Scientist: The starting design is a nanobody against the heat shock protein HslJ from Hasllibacter halocynthiae.

The target is: MRYLTLAVSMALAGCAATSEGETSLVGLWTVTEIGGAAPAGEEPAELGFAEDGALSGSTGCNRVLGTWVAEGGTLNIEQPGTTMRLCAPAAMEQERRFLDIVATVETWGVEDGVLVIAGPEGTIRAVR

The nanobody is: QVQLVESGGGLVQAGGSLRLSCAASGRSISDMSAGWFRQAPGKEREFVAVVDWLDDSTDYAHSVKGRFTISRDNAKNTVYLQMNSLKPEDTAVYYCAVRERLGPIRFEIYWGQGTQVTVSS

The two are predicted to dock like this:
């Protein structure tokens, strides 16, 4: 009698990657450029990436909430939502660009202390 | 769809008062933030006042704070701007706007056609 033994190979699943040392995404970033334009209005635009995966921020008009996941150089922002006040027209136009970029973001990186997030709708640059 | 019609504009002497009305139709605006904007000749449209959808909190442009009051009457589907202590620099076309939420990050903004306010010195 011959017994056929099936060896079960366990594939190692990688954990979700976090950002590396000085290139960490975590923290509060002050936005300096949205889709090629400097921020408008009197209120700063911001992005905050918490270690627990919480996203916070401001479009310069409304507050932003959501969650984020990063793996290597990839970034995904999930379930973004905002408050709904009316603001100056320039700030609301900026908000539309900001949210389009954030909702479709694909990549992130830090060069010379500048955070760059990018996707098909454009790029946001920020500093901390 | 929401349609907005402003009224109550006109000619007034400096120091005078006007009350603008913005009548909404097509749908209730009670769950929308509402605001007033203005555009003087040769200038960009600027923010004047807003009333928040959720808690009815208000905010004003610095140049009008203390002189203008935004309010609304949801039963009449109408937004108001009380303008007191008017100055020649308040001369502009005044626009009503409302902001409707369509999704977590999606909105629609509806604009009125505007009403002229002229403040003579």
């Amino acid at each position: 009698m011959r017994y056929l033994t099936l060896a079960v190979s366990m594939a190692l699943a990688g954990c979700a990657a976090t950002s590396e040392g000085e290139t960490s995404l975590v923290g509060l970033w002050t936005v300096t450029e949205i889709g090629g334009a400097a921020p408008a209005g009197e209120e700063p635009a911001e992005l905050g990436f918490a270690e627990d995966g919480a996203l916070s921020g401001s479009t310069g008009c409304n507050r932003v909430l959501g969650t984020w996941v990063a793996e290597g150089g990839t970034l995904n922002i999930e379930q973004p939502g905002t408050t709904m006040r009316l603001c100056a027209p320039a700030a609301m136009e900026q908000e539309r660009r900001f949210l389009d970029i954030v909702a479709t973001v694909e990549t992130w990186g830090v060069e010379d202390g500048v955070l760059v997030i990018a996707g098909p709708e454009g790029t946001i640059r920020a500093v901390r | 769809q929401v349609q907005l019609v402003e009224s109550g504009g006109g000619l007034v002497q400096a120091g005078g008062s006007l009350r603008l009305s913005c009548a909404a139709s097509g749908r209730s605006i009670s769950d929308m933030s509402a605001g007033w904007f203005r555009q003087a000749p040769g200038k960009e449209r600027e923010f004047v006042a807003v009333v928040d959808w959720l808690d009815d909190s208000t905010d004003y442009a610095h140049s009008v704070k203390g002189r203008f009051t935004i309010s609304r009457d949801n039963a009449k589907n109408t937004v108001y701007l009380q303008m007191n202590s008017l100055k020649p620099e308040d001369t502009a076309v005044y626009y009503c706007a409302v902001r409707e939420r369509l999704g977590p990050i999606r909105f629609e903004i509806y604009w009125g056609q505007g009403t002229q306010v002229t403040v003579s010195s």

Numbering each chain sequentially, how does it sit?

Colleague: These structures and outcomes come from a prediction model, so real binding may differ. The nanobody covers the target's P80 to C87 loop and nearby helices. Its CDR3 supplies most contacts, helped by S33 in CDR1, V50, W53 and D59 in CDR2, and framework F37. This design is our first template, the one to beat.

Scientist: The first step swaps in S33D and E100L. S33 hydrogen-bonds to the target's M84 backbone, and E100 in CDR3 grazes M84. Is the interaction likely to be reinforced?

Colleague: No, likely undermined. D33 meets target L86 but loses the hydrogen bond, and L100 makes no lasting contact. That lost bond may matter, though either swap could be responsible.

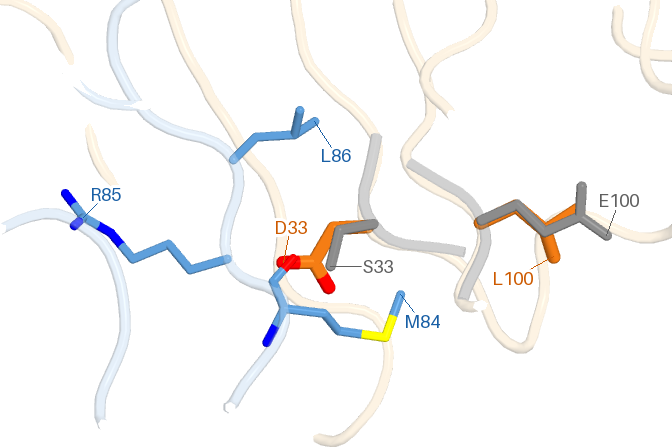
S33D and E100L near target M84, R85 and L86, with old side chains gray, new ones orange and target residues blue. Throughout, dashed lines are the polar contacts of just the one model drawn; the discussion ignores those that don't recur across predictions.

Scientist: In CDR3, I105 lies against target P80, G81 and L99, and F107 against M84. What happens to binding with I105S and F107L?

Colleague: It likely drops sharply. Both replacements only skim the target. Small, polar serine probably cannot fill isoleucine's hydrophobic niche, but this pair doesn't separate the effects.

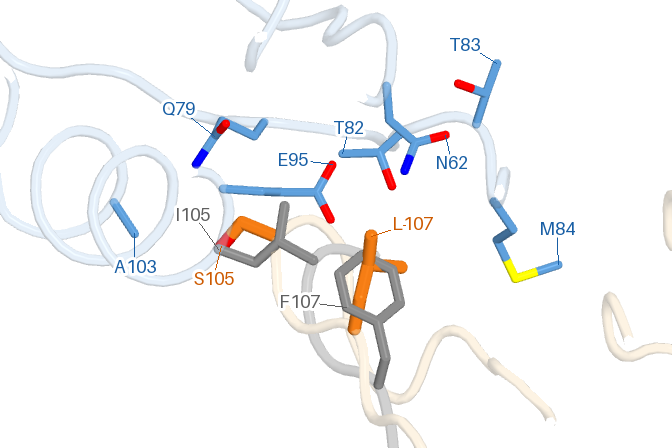
I105S and F107L with target residues including M84, E95 and A103.

Scientist: Binder R99 touches target M84 and L86, hydrogen-bonds to the R85 backbone and forms a salt bridge with E95. Binder P104 shares a backbone hydrogen bond with T82. Do R99S and P104F improve or worsen binding?

Colleague: They greatly worsen predicted binding, leaving no trustworthy pose. Serine lacks arginine's reach and charge, a plausible cause, though F104 may contribute.

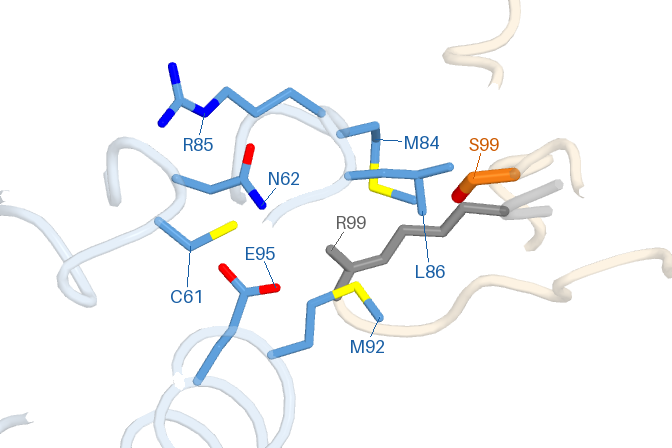
R99S with target M84, R85, L86 and E95.

Scientist: Take S33I, at the serine bonded to target M84, with D59Y, at the aspartate salt-bridged to target R85. Tell me whether affinity is gained or lost.

Colleague: Predicted affinity falls steeply, and the model cannot place the nanobody reliably. Isoleucine has no hydroxyl and tyrosine no charge, but I can't apportion the blame.

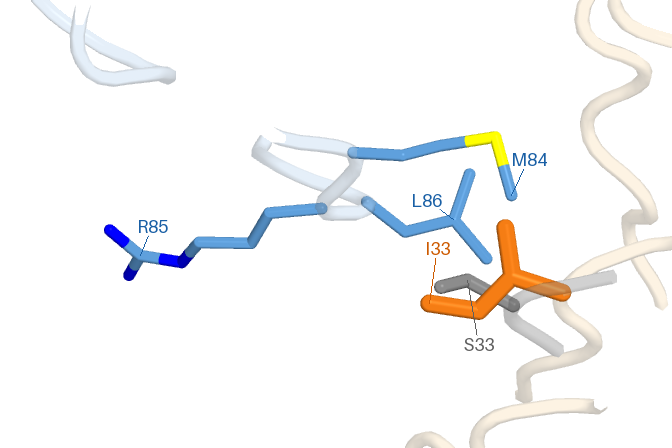
S33I beside target M84, R85 and L86.

Scientist: Is F107L alone, replacing the ring against target M84, likely to reinforce the interaction?

Colleague: No, it is likely left as is, so the template stands. Leucine still covers M84, suggesting the ring is dispensable. That implicates I105S in the earlier pair.

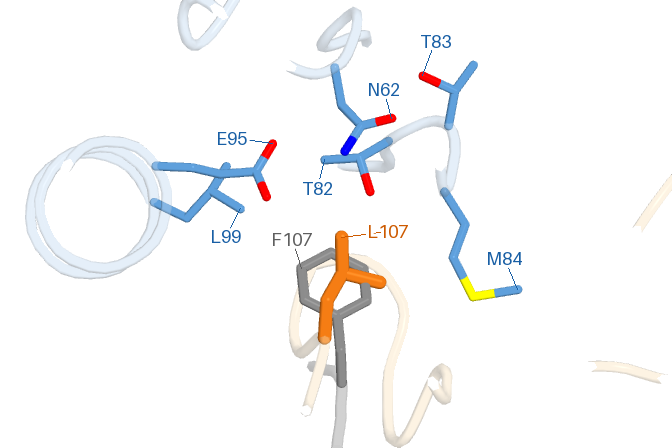
F107L with target M84, E95 and L99.

Scientist: D59F and R99K replace the salt-bridge partners of target R85 and E95, respectively. What happens to binding?

Colleague: It likely goes up, and this becomes the template. K99 keeps arginine's contacts, F59 has no stable partner, and framework R45 reaches target P89. The bridge to R85 appears expendable, but the contacts don't reveal which swap helps.

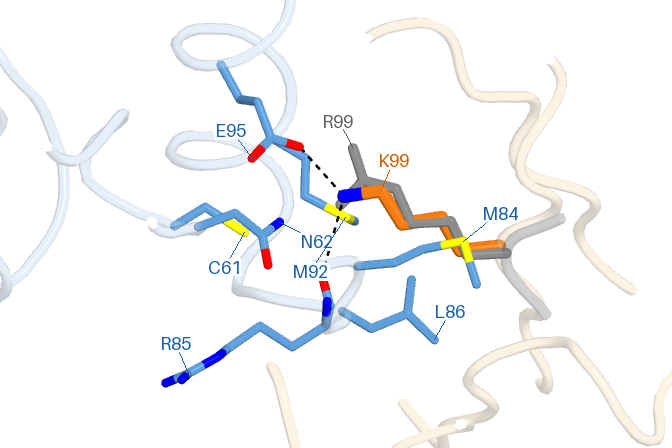
R99K with target M84, R85, L86 and E95.

Scientist: A34 in CDR1 brushes target L86, and P104 has its backbone bond to T82. Can you tell me whether A34Y with P104Y improves or worsens binding?

Colleague: Neither; the prediction looks neutral, and we keep the template. Y34 still only brushes L86, while Y104 skims P80 to T82 without the bond. Binder S33 and D52 gain contacts with M84 as W53 and K99 lose theirs, perhaps evening things out.

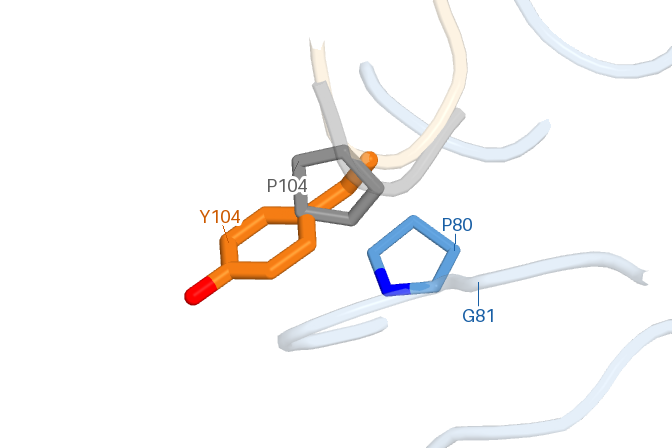
P104Y beside target P80 and G81.

Scientist: Does P104E alone, at that same proline bonded to target T82, gain or lose affinity?

Colleague: It is predicted to lose affinity. Glutamate skims P80 to T82 and drops the bond. The neutral tyrosine variant dropped it too, so an unpartnered charge may be the better explanation.

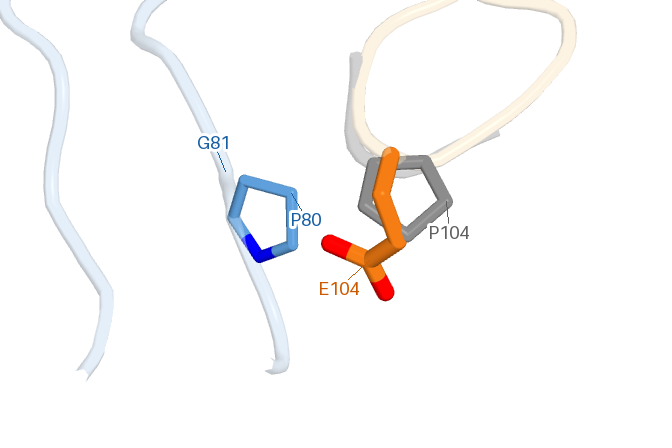
P104E beside target P80 and G81.

Scientist: Binder R101 touches target M84 and, like P104, bonds to the T82 backbone. Are R101K and P104A likely to reinforce the interaction?

Colleague: No, likely to undermine it. Both positions keep their contacts, though binder R45 leaves target P89. Losing proline's stiffness or arginine's broad hydrogen-bonding tip might matter, but the contacts offer little explanation.

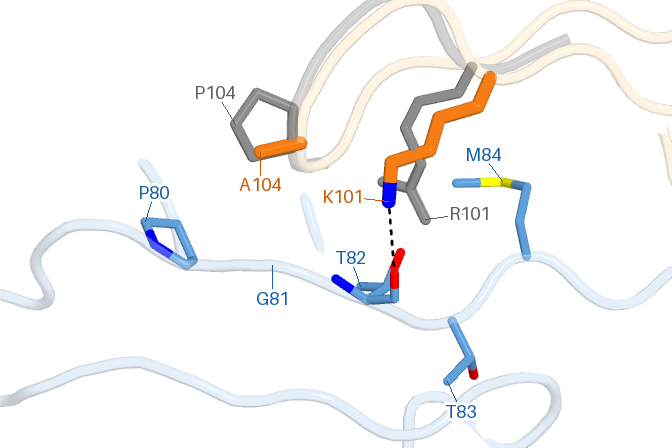
R101K and P104A along target P80 to M84.

Scientist: What happens to binding if F107L, at the ring against target M84, goes into the template carrying F59 and K99?

Colleague: It likely goes up, giving a new template. L107 touches both M84 and target L99. Binder I105 shifts from L99 toward T82, and R101 gains another hydrogen bond to T82 as P104 loses its own. This swap was neutral before, so its benefit seems to depend on the surrounding residues.

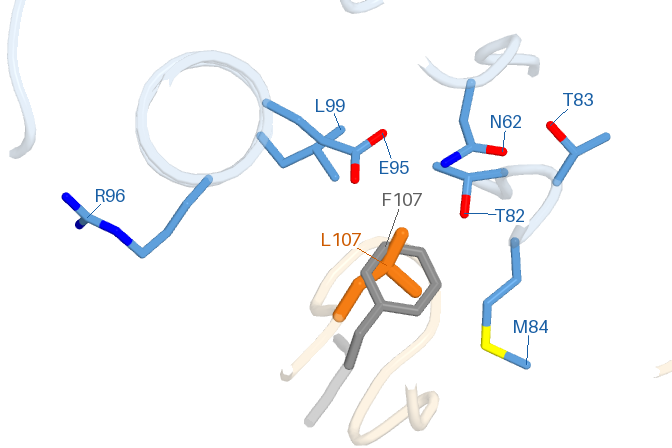
F107L with target M84, R96 and L99.

Scientist: S33 now touches target L86 besides bonding to M84, and I105 meets target P80 to T82, V102 and A103. Do S33K and I105V improve or worsen binding?

Colleague: They worsen it greatly in the prediction. K33 keeps the bond and lies against M84 and L86, while V105 meets P80, G81 and L99. Lysine may crowd the loop, or valine may underfill its niche; neither is isolated.

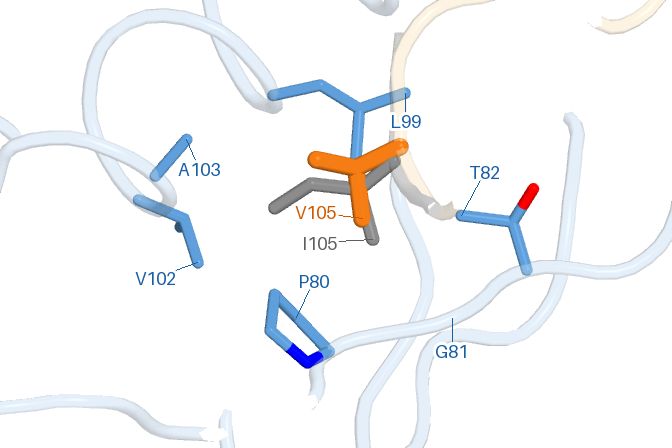
I105V with target P80, G81, L99, V102 and A103.

Scientist: Next come A34L, at the alanine grazing target L86, and I105S, at the isoleucine between the target's loop and helix. Is affinity gained or lost?

Colleague: Much is lost in the model, which finds no dependable pose. The other I105S variant also fared very badly, so I suspect the missing hydrophobic bulk.

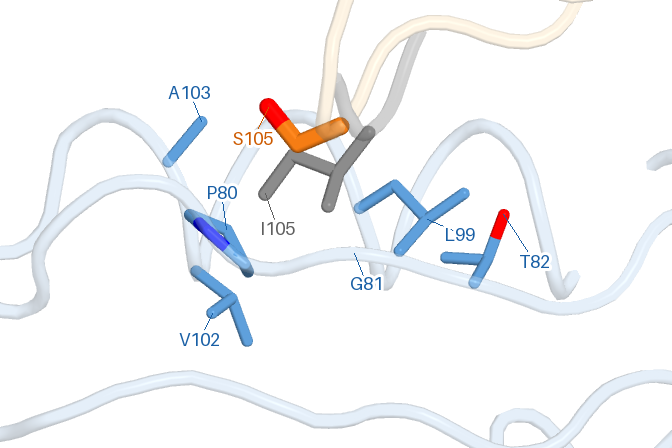
I105S with target P80, G81, V102 and A103.

Scientist: Now pair A34L, near target L86, with I109V in CDR3, where isoleucine rests on target M92. Is the interaction likely to be reinforced?

Colleague: Yes, likely reinforced, and both swaps enter the template. L34 still only grazes L86, V109 keeps M92, and framework W111 now reaches M92 too. Valine may make room for it, though neither swap is tested alone. L34's acceptance here also points to I105S in the previous step.

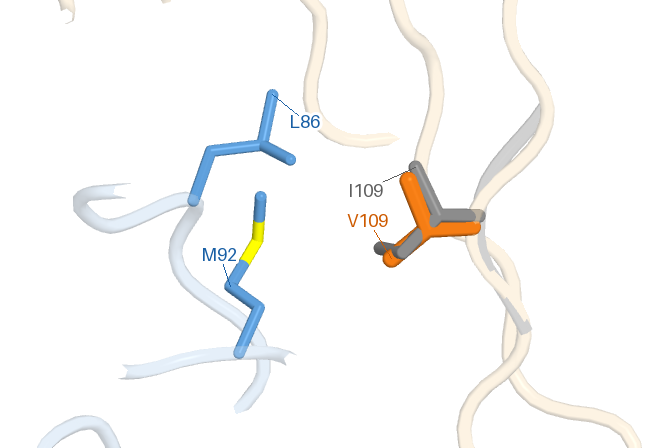
I109V with target L86 and M92.

Scientist: G35 in CDR1 lightly touches target L86, and L107 sits against target M84 and L99. What happens to binding with G35N and L107V?

Colleague: It likely plummets, with no credible pose. A side chain at 35 may not fit, or valine may be too short to span M84 and L99.

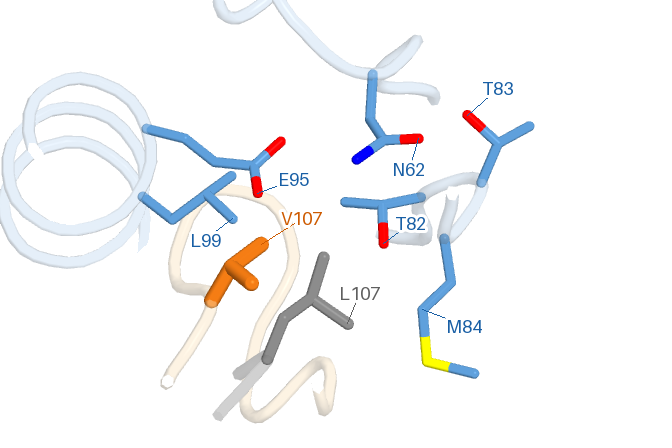
L107V, laid onto the earlier design's pose, with target M84 and L99.

Scientist: Do G35L, again beside target L86, and R101K, at the arginine hydrogen-bonded to target T82, improve or worsen binding?

Colleague: Predicted binding is much worse, again without a reliable pose. R101K appeared earlier in a variant that kept its pose, so crowding at 35 is my suspicion.

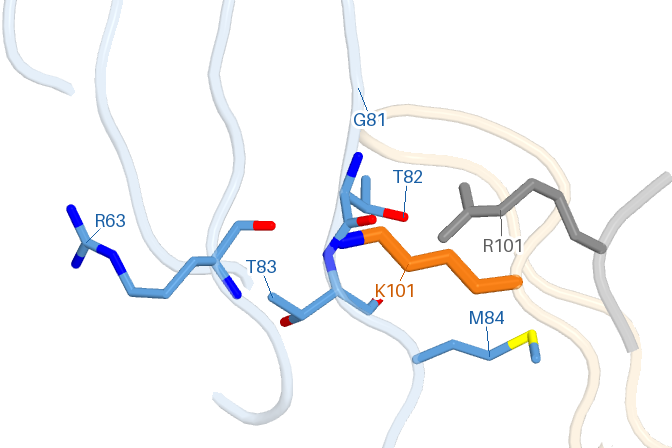
R101K, laid onto the earlier design's pose, with target T82, T83 and M84.

Scientist: D56 in CDR2 has no lasting contact, while K99 holds target M84, R85, L86 and E95. Tell me whether D56N with K99R gains or loses affinity.

Colleague: It loses predicted affinity. N56 stays unengaged, and R99 keeps lysine's contacts and adds target M92. However, binder S33 leaves L86, and R101 and I105 lose contacts with T82, though P104 regains its bond. Bulkier arginine may shift its neighbors, but D56N could contribute.

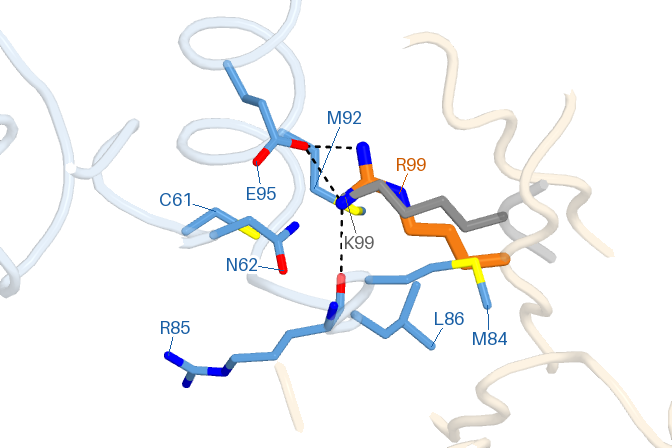
K99R with target M84, L86, M92 and E95.

Scientist: D52 in CDR2 just reaches target M84 and R85. Is D52E likely to reinforce the interaction?

Colleague: No, it is likely left as is, and the template stays. The longer glutamate rests against R85 without forming a salt bridge, which may be why it adds little.

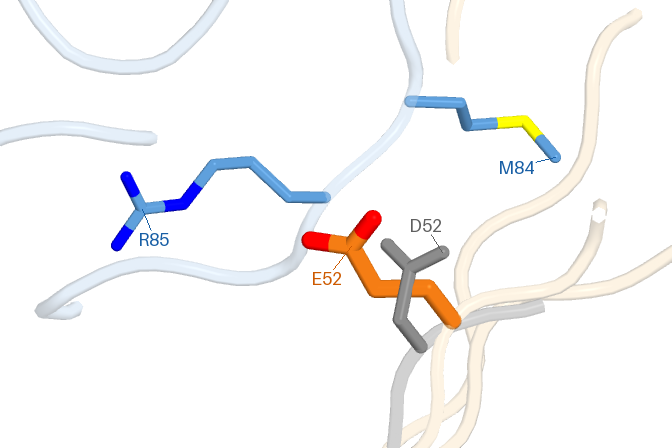
D52E beside target M84 and R85.

Scientist: Which design comes out best overall?

Colleague: The template carrying A34L, D59F, R99K, F107L and I109V. It is predicted to bind far better than the start, with a confidently modelled interface.

Its sequence is: QVQLVESGGGLVQAGGSLRLSCAASGRSISDMSLGWFRQAPGKEREFVAVVDWLDDSTFYAHSVKGRFTISRDNAKNTVYLQMNSLKPEDTAVYYCAVKERLGPIRLEVYWGQGTQVTVSS

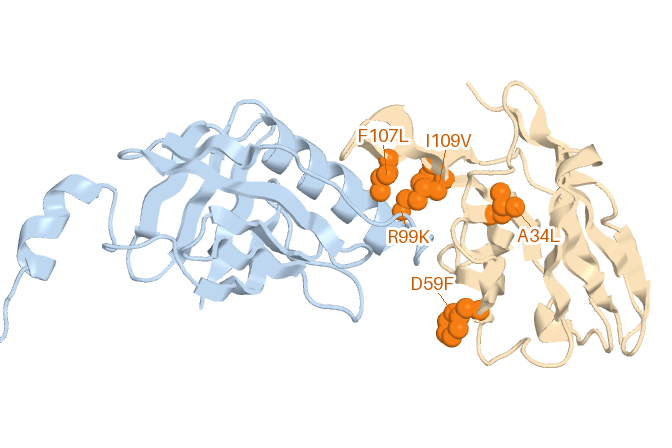
The final complex, with the target pale blue, the binder pale orange and side chains differing from the start as orange spheres.

Scientist: So what does this target want from a binder?

Colleague: The predictions favor hydrogen bonds to its loop, surrounded by well-fitted hydrophobic side chains. In the binder, that means small, polar S33 for the M84 backbone, R101 for T82, and a long positive residue at 99, apparently best lysine, for E95 and the R85 backbone. Binder E108 adds a salt bridge to target R96.

For packing, they favor isoleucine at 105 between loop and helix, leucine at 107 against target M84 and L99, and valine at 109 on M92. Binder V50 and W53 cover L86 and M84, while framework F37, R45 and W111 meet P89. An acid at 59 seems unnecessary.

The predictions argue against glutamate at 104. On weaker evidence from paired swaps, they also discourage shrinking I105 or L107, replacing S33 or R101, removing the charge at 99, or adding a side chain at G35.